# Tuning a minibinder against a bacterial putative kinase inhibitor protein

The target was a putative kinase inhibitor protein from bacteria.

Target sequence: MTAPFTLTSPAFNNNDTLPLAQVHNGAGGANRSPELHWANPPAGTKSFALTCYDPDAPTGSGFWHWYIINLPADVHSLAENVAVDGLPAGARHGRNDYGDYNYGGACPPPGHGAHRYIFTIHALDCDHLDLPQDVTTARIGFTVWQHSLGSASLTATFGR

Starting minibinder: RKLDEEEKYEMFAKMSREFEKMVAKGKSLKEIKEAMLKIFNAQGFSEEDKKYLLELLDEMWKKR

Modelled complex:
Amino acid sequence: MTAPFTLTSPAFNNNDTLPLAQVHNGAGGANRSPELHWANPPAGTKSFALTCYDPDAPTGSGFWHWYIINLPADVHSLAENVAVDGLPAGARHGRNDYGDYNYGGACPPPGHGAHRYIFTIHALDCDHLDLPQDVTTARIGFTVWQHSLGSASLTATFGR
Amino acid sequence: RKLDEEEKYEMFAKMSREFEKMVAKGKSLKEIKEAMLKIFNAQGFSEEDKKYLLELLDEMWKKR
Repeated sequence: MTAPFTLTSPAFNNNDTLPLAQVHNGAGGANRSPELHWANPPAGTKSFALTCYDPDAPTGSGFWHWYIINLPADVHSLAENVAVDGLPAGARHGRNDYGDYNYGGACPPPGHGAHRYIFTIHALDCDHLDLPQDVTTARIGFTVWQHSLGSASLTATFGR
Repeated sequence: RKLDEEEKYEMFAKMSREFEKMVAKGKSLKEIKEAMLKIFNAQGFSEEDKKYLLELLDEMWKKR
């Protein structure tokens, strides 16, 4: 029996309220990505992608707060407030739904109720995704899904 | 009509969201395909594109 594939953070437990550090400046936060750790990926994992997705955003398509692709197979953590030039060698940000190549914090509309912010580590069967720098979020999502061996999630909520 | 590459990625994203909703309601793969095919027909997609999109549903089911 193998231990489960997991994603954790010292900043919050699954289904906790998202700390203000991880909330967008426009909603009173500091816009800092959480420290993240993952363990026990599926056999055959050659790289990872990391995402943060709000399925509750009133856009018809949710809201993608964070993309990272091409995390090396031997990397199992990210420090808090990861910057573009601080990622592990080979890894890069995709463009989030704010239009930036970074982590964009939670900013749910006032009075809408709490939204889910789902952090997911995706274990991939290839060592590299060769995608354009300006690739669309839909293409990243499809490509990650196509290569996924499995994933693990960590969810926080935030409302205002 | 024939879908271009970008339209296929966007359609996958929409289908994935609807797929998850239908699975949560206990729908079978057959029921999901029937519902999606009505949408594809209303959009006027080519037979080749409809086949491609239905095959994506098979893969989504397999991976769930």

All structures and binding effects described here were computed, and none was measured.

## Candidate 1: Y9Q and K63F

In the starting binder, Tyr9 on helix 1 lay against the target's Ala138, Arg139 and Phe142. Binder Lys63, on helix 3, rested on target Trp145 and hydrogen-bonded to the backbone of Trp145 and Gln146. Introduced together, Y9Q and K63F gave a predicted affinity that was severely compromised.

No reliable bound arrangement emerged. Losing the tyrosine ring or the lysine's hydrogen-bonding amine could have been responsible, but the pair did not separate these possibilities. The starting design was retained.

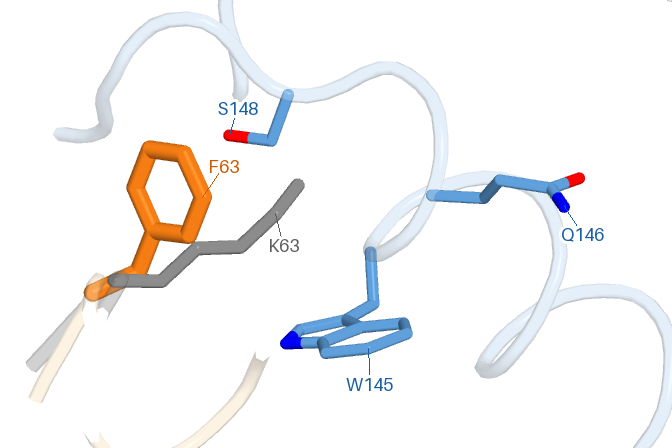
K63F is overlaid on the earlier design's pose, with the old side chain in gray, the new one in orange, and target Trp145, Gln146 and Ser148 in blue. The close-ups each come from a single predicted structure, whose polar contacts are dashed; the text goes by what most predictions agree on, which may be fewer bonds.

## Candidate 2: R17H

Arg17, on binder helix 1, hydrogen-bonded to target Tyr53 and the backbone of Gly60 while touching Ser61. With R17H, binding was expected to increase greatly relative to the starting design.

His17 gave up the bond to Tyr53, hydrogen-bonded to the backbone of both Pro55 and Gly60, and settled against Gly60 and Ser61. A compact ring with two nitrogens probably suited these target loop residues, offering polar groups and a flat surface with less flexibility than arginine. This became the best design so far.

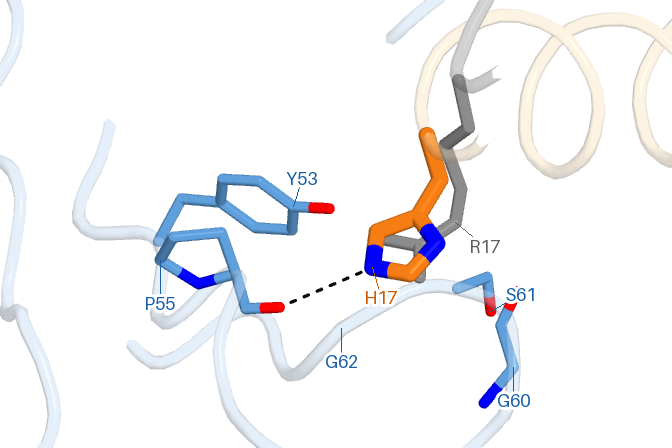
R17H is shown with target Tyr53, Pro55, Gly60 and Ser61.

## Candidate 3: H17T and L56Y

The binder's new His17 held the backbone of target Pro55 and Gly60, while its Leu56, on helix 3, leaned on target Phe142 and Trp145. Grafting H17T and L56Y onto the best design so far sharply loosened its predicted grip.

The binder could not be placed with confidence. Threonine may have been too short to reach the loop, or tyrosine too bulky for the leucine's space. Neither replacement was kept.

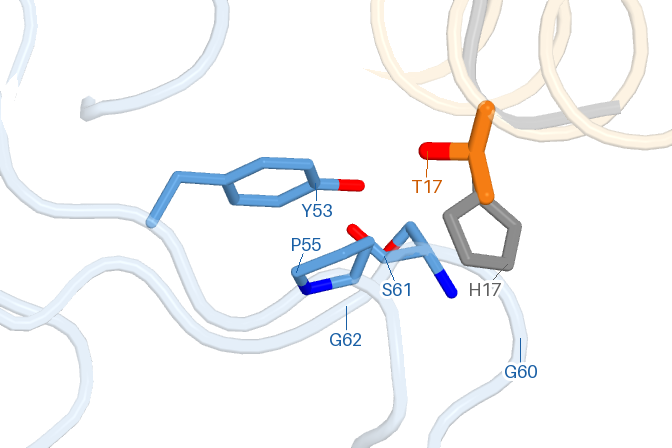
H17T is superimposed on the earlier pose near target Pro55, Gly60 and Ser61.

## Candidate 4: A13I and H17N

Ala13, a helical turn from the binder's loop-binding His17, only grazed target Ser61 and Ala138. In the calculations, combining A13I with H17N was predicted to weaken binding greatly.

There was no dependable complex to inspect. Asparagine can form hydrogen bonds but lacks histidine's ring, and a branched isoleucine might have crowded the interface, so either could have contributed. Both were set aside.

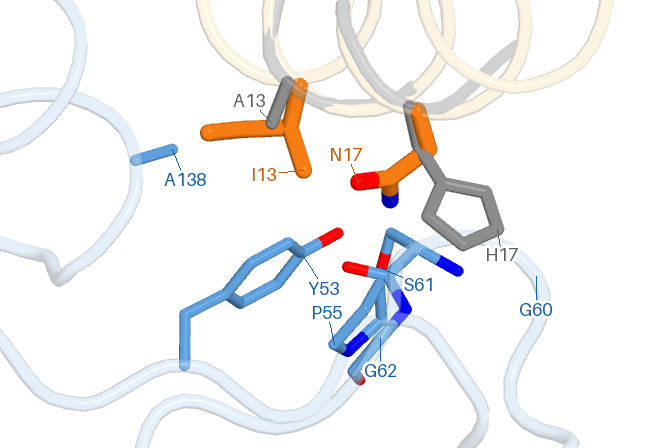
H17N and A13I are laid onto the earlier pose beside target Pro55, Gly60, Ser61 and Ala138.

## Candidate 5: E18Y

Glu18 sat next to His17 on binder helix 1 but had no lasting contact with the target. The E18Y variant's predicted engagement remained about steady.

Tyr18 found no consistent partner either, which suggested that an aromatic ring added little at a position outside the contact surface. The best design so far kept Glu18.

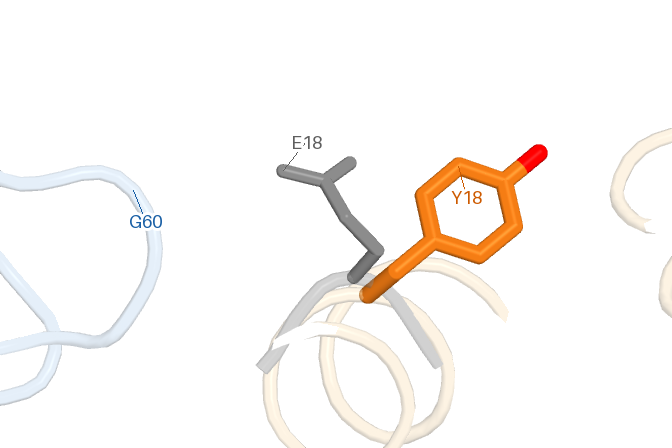
E18Y is shown with target Gly60.

## Candidate 6: H17Q and E18D

This pair altered binder His17, with its bonds to the backbone of target Pro55 and Gly60, and the uninvolved Glu18 beside it. Placed in the binder, H17Q and E18D gave a lower computed affinity.

Gln17 hydrogen-bonded to target Tyr53 and touched Ser61, but the backbone bonds were gone, while Asp18 stayed out of the interface. That pointed toward Tyr53 being a poor substitute for the loop backbone, although an effect of aspartate on the helix could not be excluded. The pair was dropped.

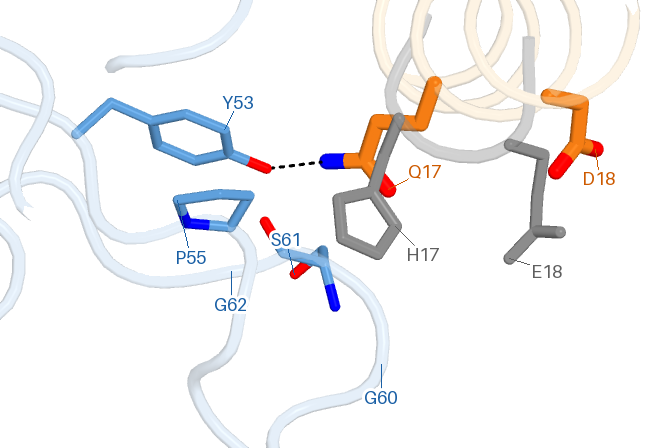
H17Q and E18D appear alongside target Tyr53, Pro55, Gly60 and Ser61.

## Candidate 7: E59M

Glu59, on binder helix 3, lay against target Trp145. Once E59M was made, binding was expected to fall far below that of the best design so far.

No trustworthy pose was found, so contacts could not explain the loss. Methionine often sits well against aromatic rings, but this position may have needed a polar tip. Glu59 stayed.

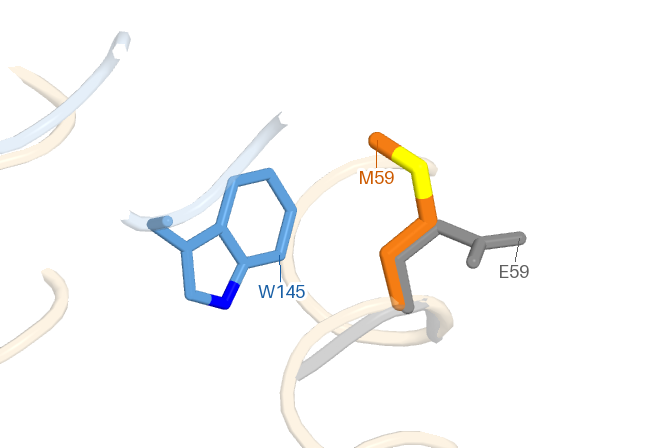
E59M is overlaid on the earlier pose next to target Trp145.

## Candidate 8: F40W

Phe40 belonged to binder helix 2 and made no persistent contact with the target. Adding F40W to the best design so far loosened its modelled grip.

Trp40 did not engage the target either. Any explanation was therefore indirect, perhaps that the larger ring disturbed how the binder's helices fitted together. The replacement was not carried forward.

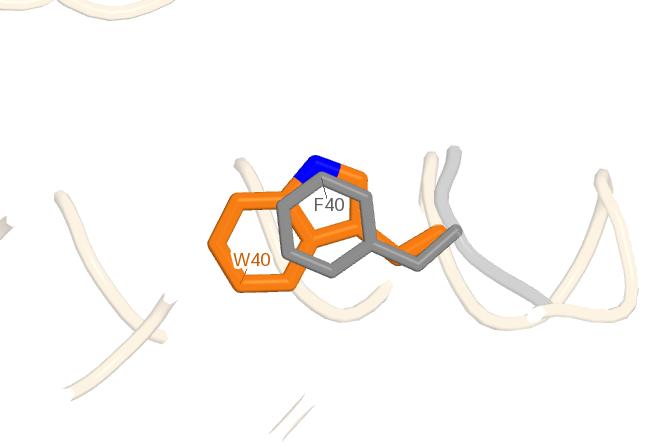
F40W is shown with no target residue near enough to be drawn.

## Candidate 9: H17M

Binder His17 combined hydrogen bonds to the target backbone with close contact against Gly60 and Ser61. On its own, H17M was predicted to weaken binding by a wide margin.

Met17 still touched Gly60 and Ser61 but made no hydrogen bonds to the loop. Since no other residue was replaced, this was good evidence that filling the space was insufficient and that histidine's polar nitrogens mattered. His17 was retained.

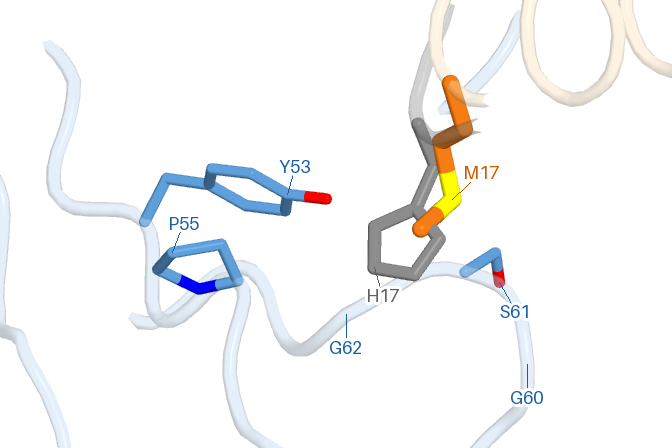
H17M is drawn with target Pro55, Gly60 and Ser61.

## Candidate 10: Y9H and E20D

On binder helix 1, Tyr9 covered target Ala138, Arg139 and Phe142, whereas Glu20 had no regular target partner. With Y9H and E20D, predicted engagement faded sharply.

The binder's placement became uncertain. A smaller, more polar ring may have covered that patch poorly, but aspartate also favors helices less than glutamate does, so the cause remained open. Neither change was adopted.

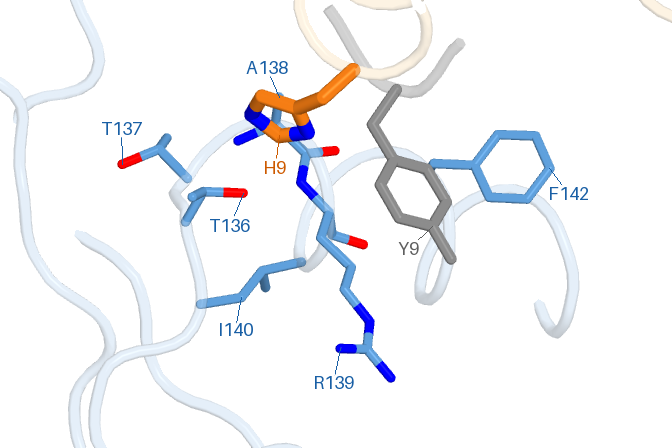
Y9H is superimposed on the earlier pose near target Ala138, Arg139 and Phe142.

## Candidate 11: K14L and H17R

Binder Lys14, on helix 1, lacked a stable target contact, and His17 was bonded to the backbone of target Pro55 and Gly60. Introducing K14L along with H17R, which restored the original arginine, gave a much poorer predicted affinity.

Leu14 gained no lasting contact. Arg17 returned to target Tyr53 and touched Ser61, without bonding to the loop backbone. Candidate 2 had already isolated the difference between arginine and histidine, making the reversal the likely main cause. Both replacements were discarded.

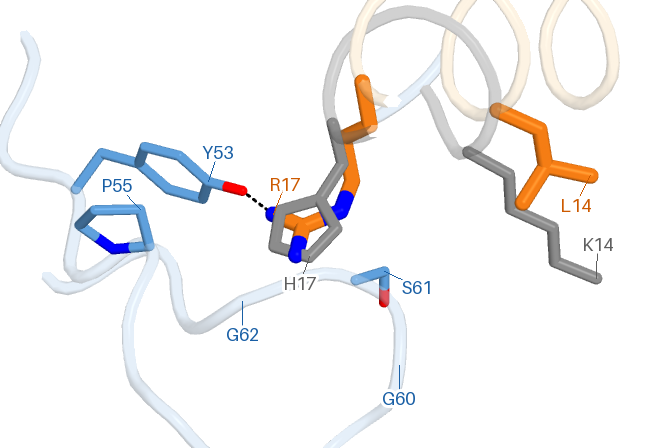
H17R and K14L are shown with target Tyr53, Pro55, Gly60 and Ser61.

## Candidate 12: Y9W and E20Q

These replacements enlarged binder Tyr9, which rested on target Ala138, Arg139 and Phe142, and neutralized Glu20, which lay outside the interface. With Y9W and E20Q in place, binding was expected to decrease steeply.

No convincing complex formed in the prediction. Taken with the glutamine and histidine variants, this suggested a preference for tyrosine's particular size and shape, although each of those candidates, like this one, carried a second change. The best design so far stood.

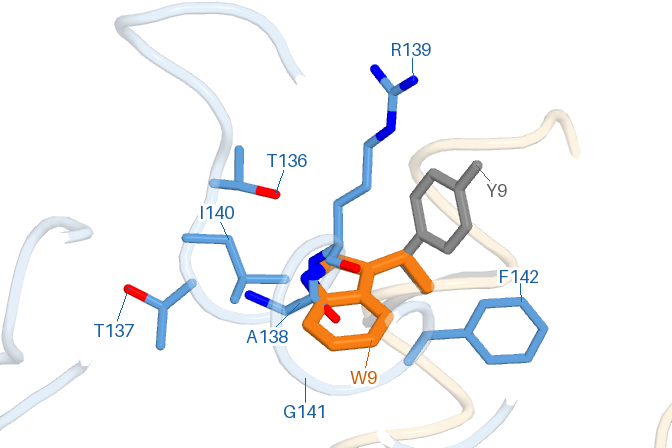
Y9W is laid onto the earlier pose beside target Ala138, Arg139 and Phe142.

## Candidate 13: F40W and K63R

Binder Phe40 had no sustained target contact, while Lys63 lay along target Trp145 and hydrogen-bonded to its backbone. Grafting F40W and K63R onto the best design so far weakened its predicted hold.

Arg63 preserved the lysine's interactions and Trp40 remained off the interface, but binder Met60 lost its contact with Trp145. F40W had been unfavorable alone, so it might have accounted for the decline, and arginine evidently did not rescue it. Neither was kept.

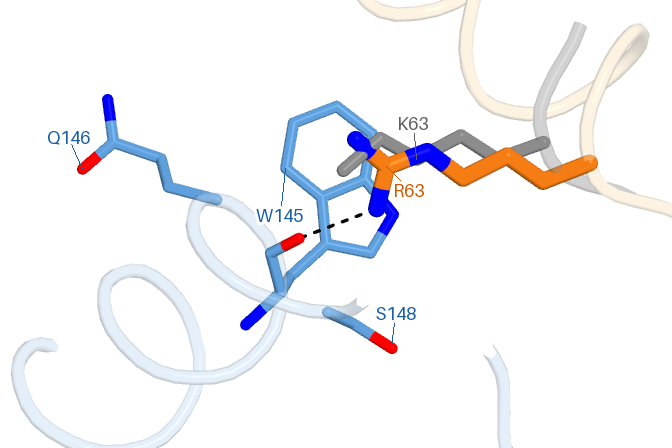
K63R appears with target Trp145, Gln146 and Ser148.

## Candidate 14: K63I

Binder Lys63 offered target Trp145 both a hydrocarbon stem to rest against and a hydrogen bond to its backbone. In the calculations, K63I alone was predicted to weaken binding drastically.

The variant had no well-defined bound position. Isoleucine is shorter, branched and unable to donate a side-chain hydrogen bond, so the site probably needed reach and a polar end, both of which arginine had retained. Lys63 stayed.

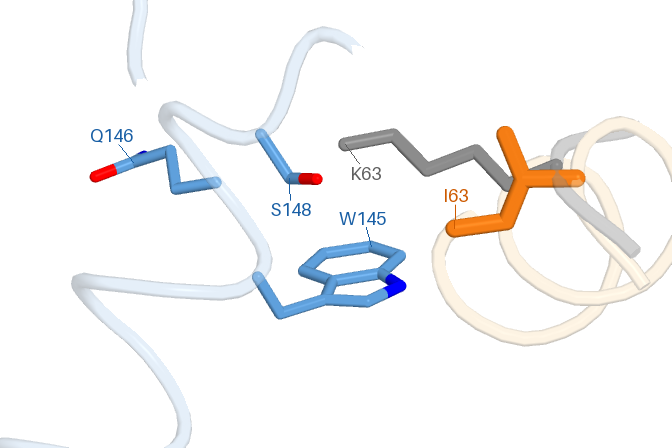
K63I is overlaid on the earlier pose near target Trp145, Gln146 and Ser148.

## Candidate 15: H17L and K63L

Binder His17 and Lys63 both hydrogen-bonded to the target's backbone, the former at Pro55 and Gly60 and the latter at Trp145. With H17L and K63L, the binder's modelled engagement fell away steeply.

Its position on the target was unresolved. The individual effects could not be separated, but the result agreed with H17M and K63I, where a nonpolar side chain at either site had been costly. Both leucines were rejected.

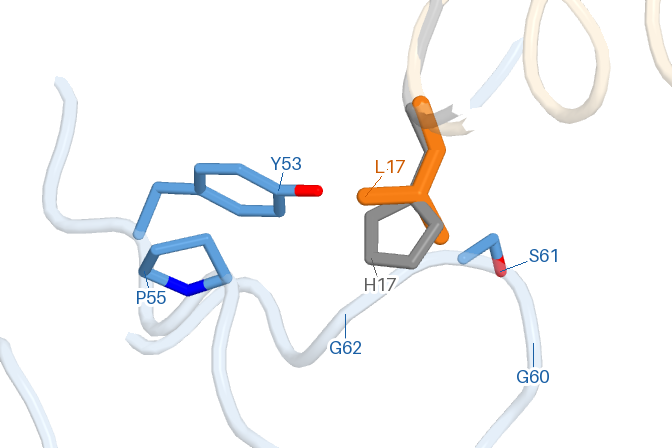
H17L is superimposed on the earlier pose with target Pro55, Gly60 and Ser61.

## Candidate 16: S16K and E59Q

Ser16, on binder helix 1, had no consistent contact with the target, and Glu59, on helix 3, touched target Trp145. Introduced into the binder, S16K and E59Q gave an improved predicted affinity.

Lys16 now reached Trp145, Gln59 maintained contact with it, and binder Lys63 gained a hydrogen bond to the backbone of target Ser148. The longer side chain at position 16 plausibly covered more of the tryptophan, whose ring interacts favorably with positive charges. Glutamine, unlike methionine, removed the charge at position 59 while preserving a polar tip. Neither replacement was tried alone, so the credit belonged to the pair, and both were kept.

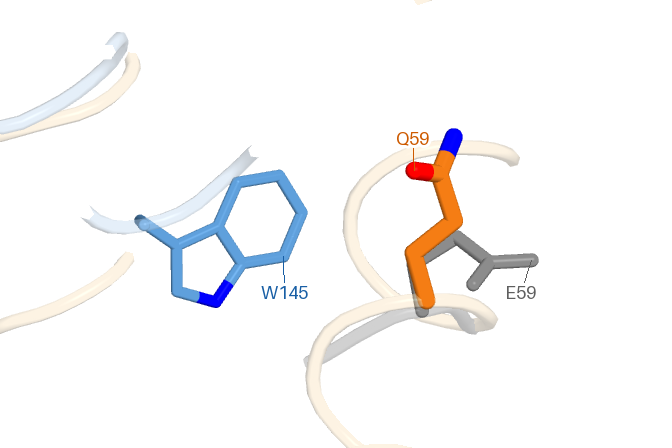
E59Q is shown beside target Trp145.

## The final design and what this target wants

Candidate 16 was the best design overall, carrying S16K, R17H and E59Q. It was predicted to bind far better than the starting design, with a confidently modelled interface.

Final sequence: RKLDEEEKYEMFAKMKHEFEKMVAKGKSLKEIKEAMLKIFNAQGFSEEDKKYLLELLDQMWKKR

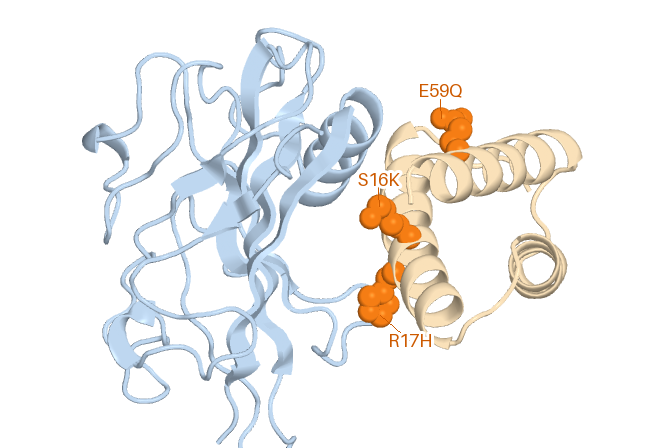
The whole final complex shows the target in pale blue and the binder in pale orange, with the S16K, R17H and E59Q side chains as orange spheres.

The predictions favored histidine at binder position 17, where it hydrogen-bonded to the backbone of target Pro55 and Gly60. They also favored keeping binder Tyr9 over target Ala138, Arg139 and Phe142. Target Trp145 was the hub of the remaining interface, surrounded by the binder's hydrophobic Phe12, Leu56 and Met60 and its long, polar-tipped Lys16, Gln59 and Lys63. Position 63 appeared to need a long hydrogen-bond donor that could reach the target backbone. Phe12 and Met60 were never replaced, so their roles rested on modelled contacts alone.

The predictions argued most clearly against nonpolar replacements at binder positions 17, 59 and 63, and also against enlarging Phe40 to tryptophan. Changes to Tyr9, Ala13 and Leu56 looked risky, though they were tested only in pairs. Even beside the target's aromatic residues, the favored binder combined close packing with side chains that kept their polar ends.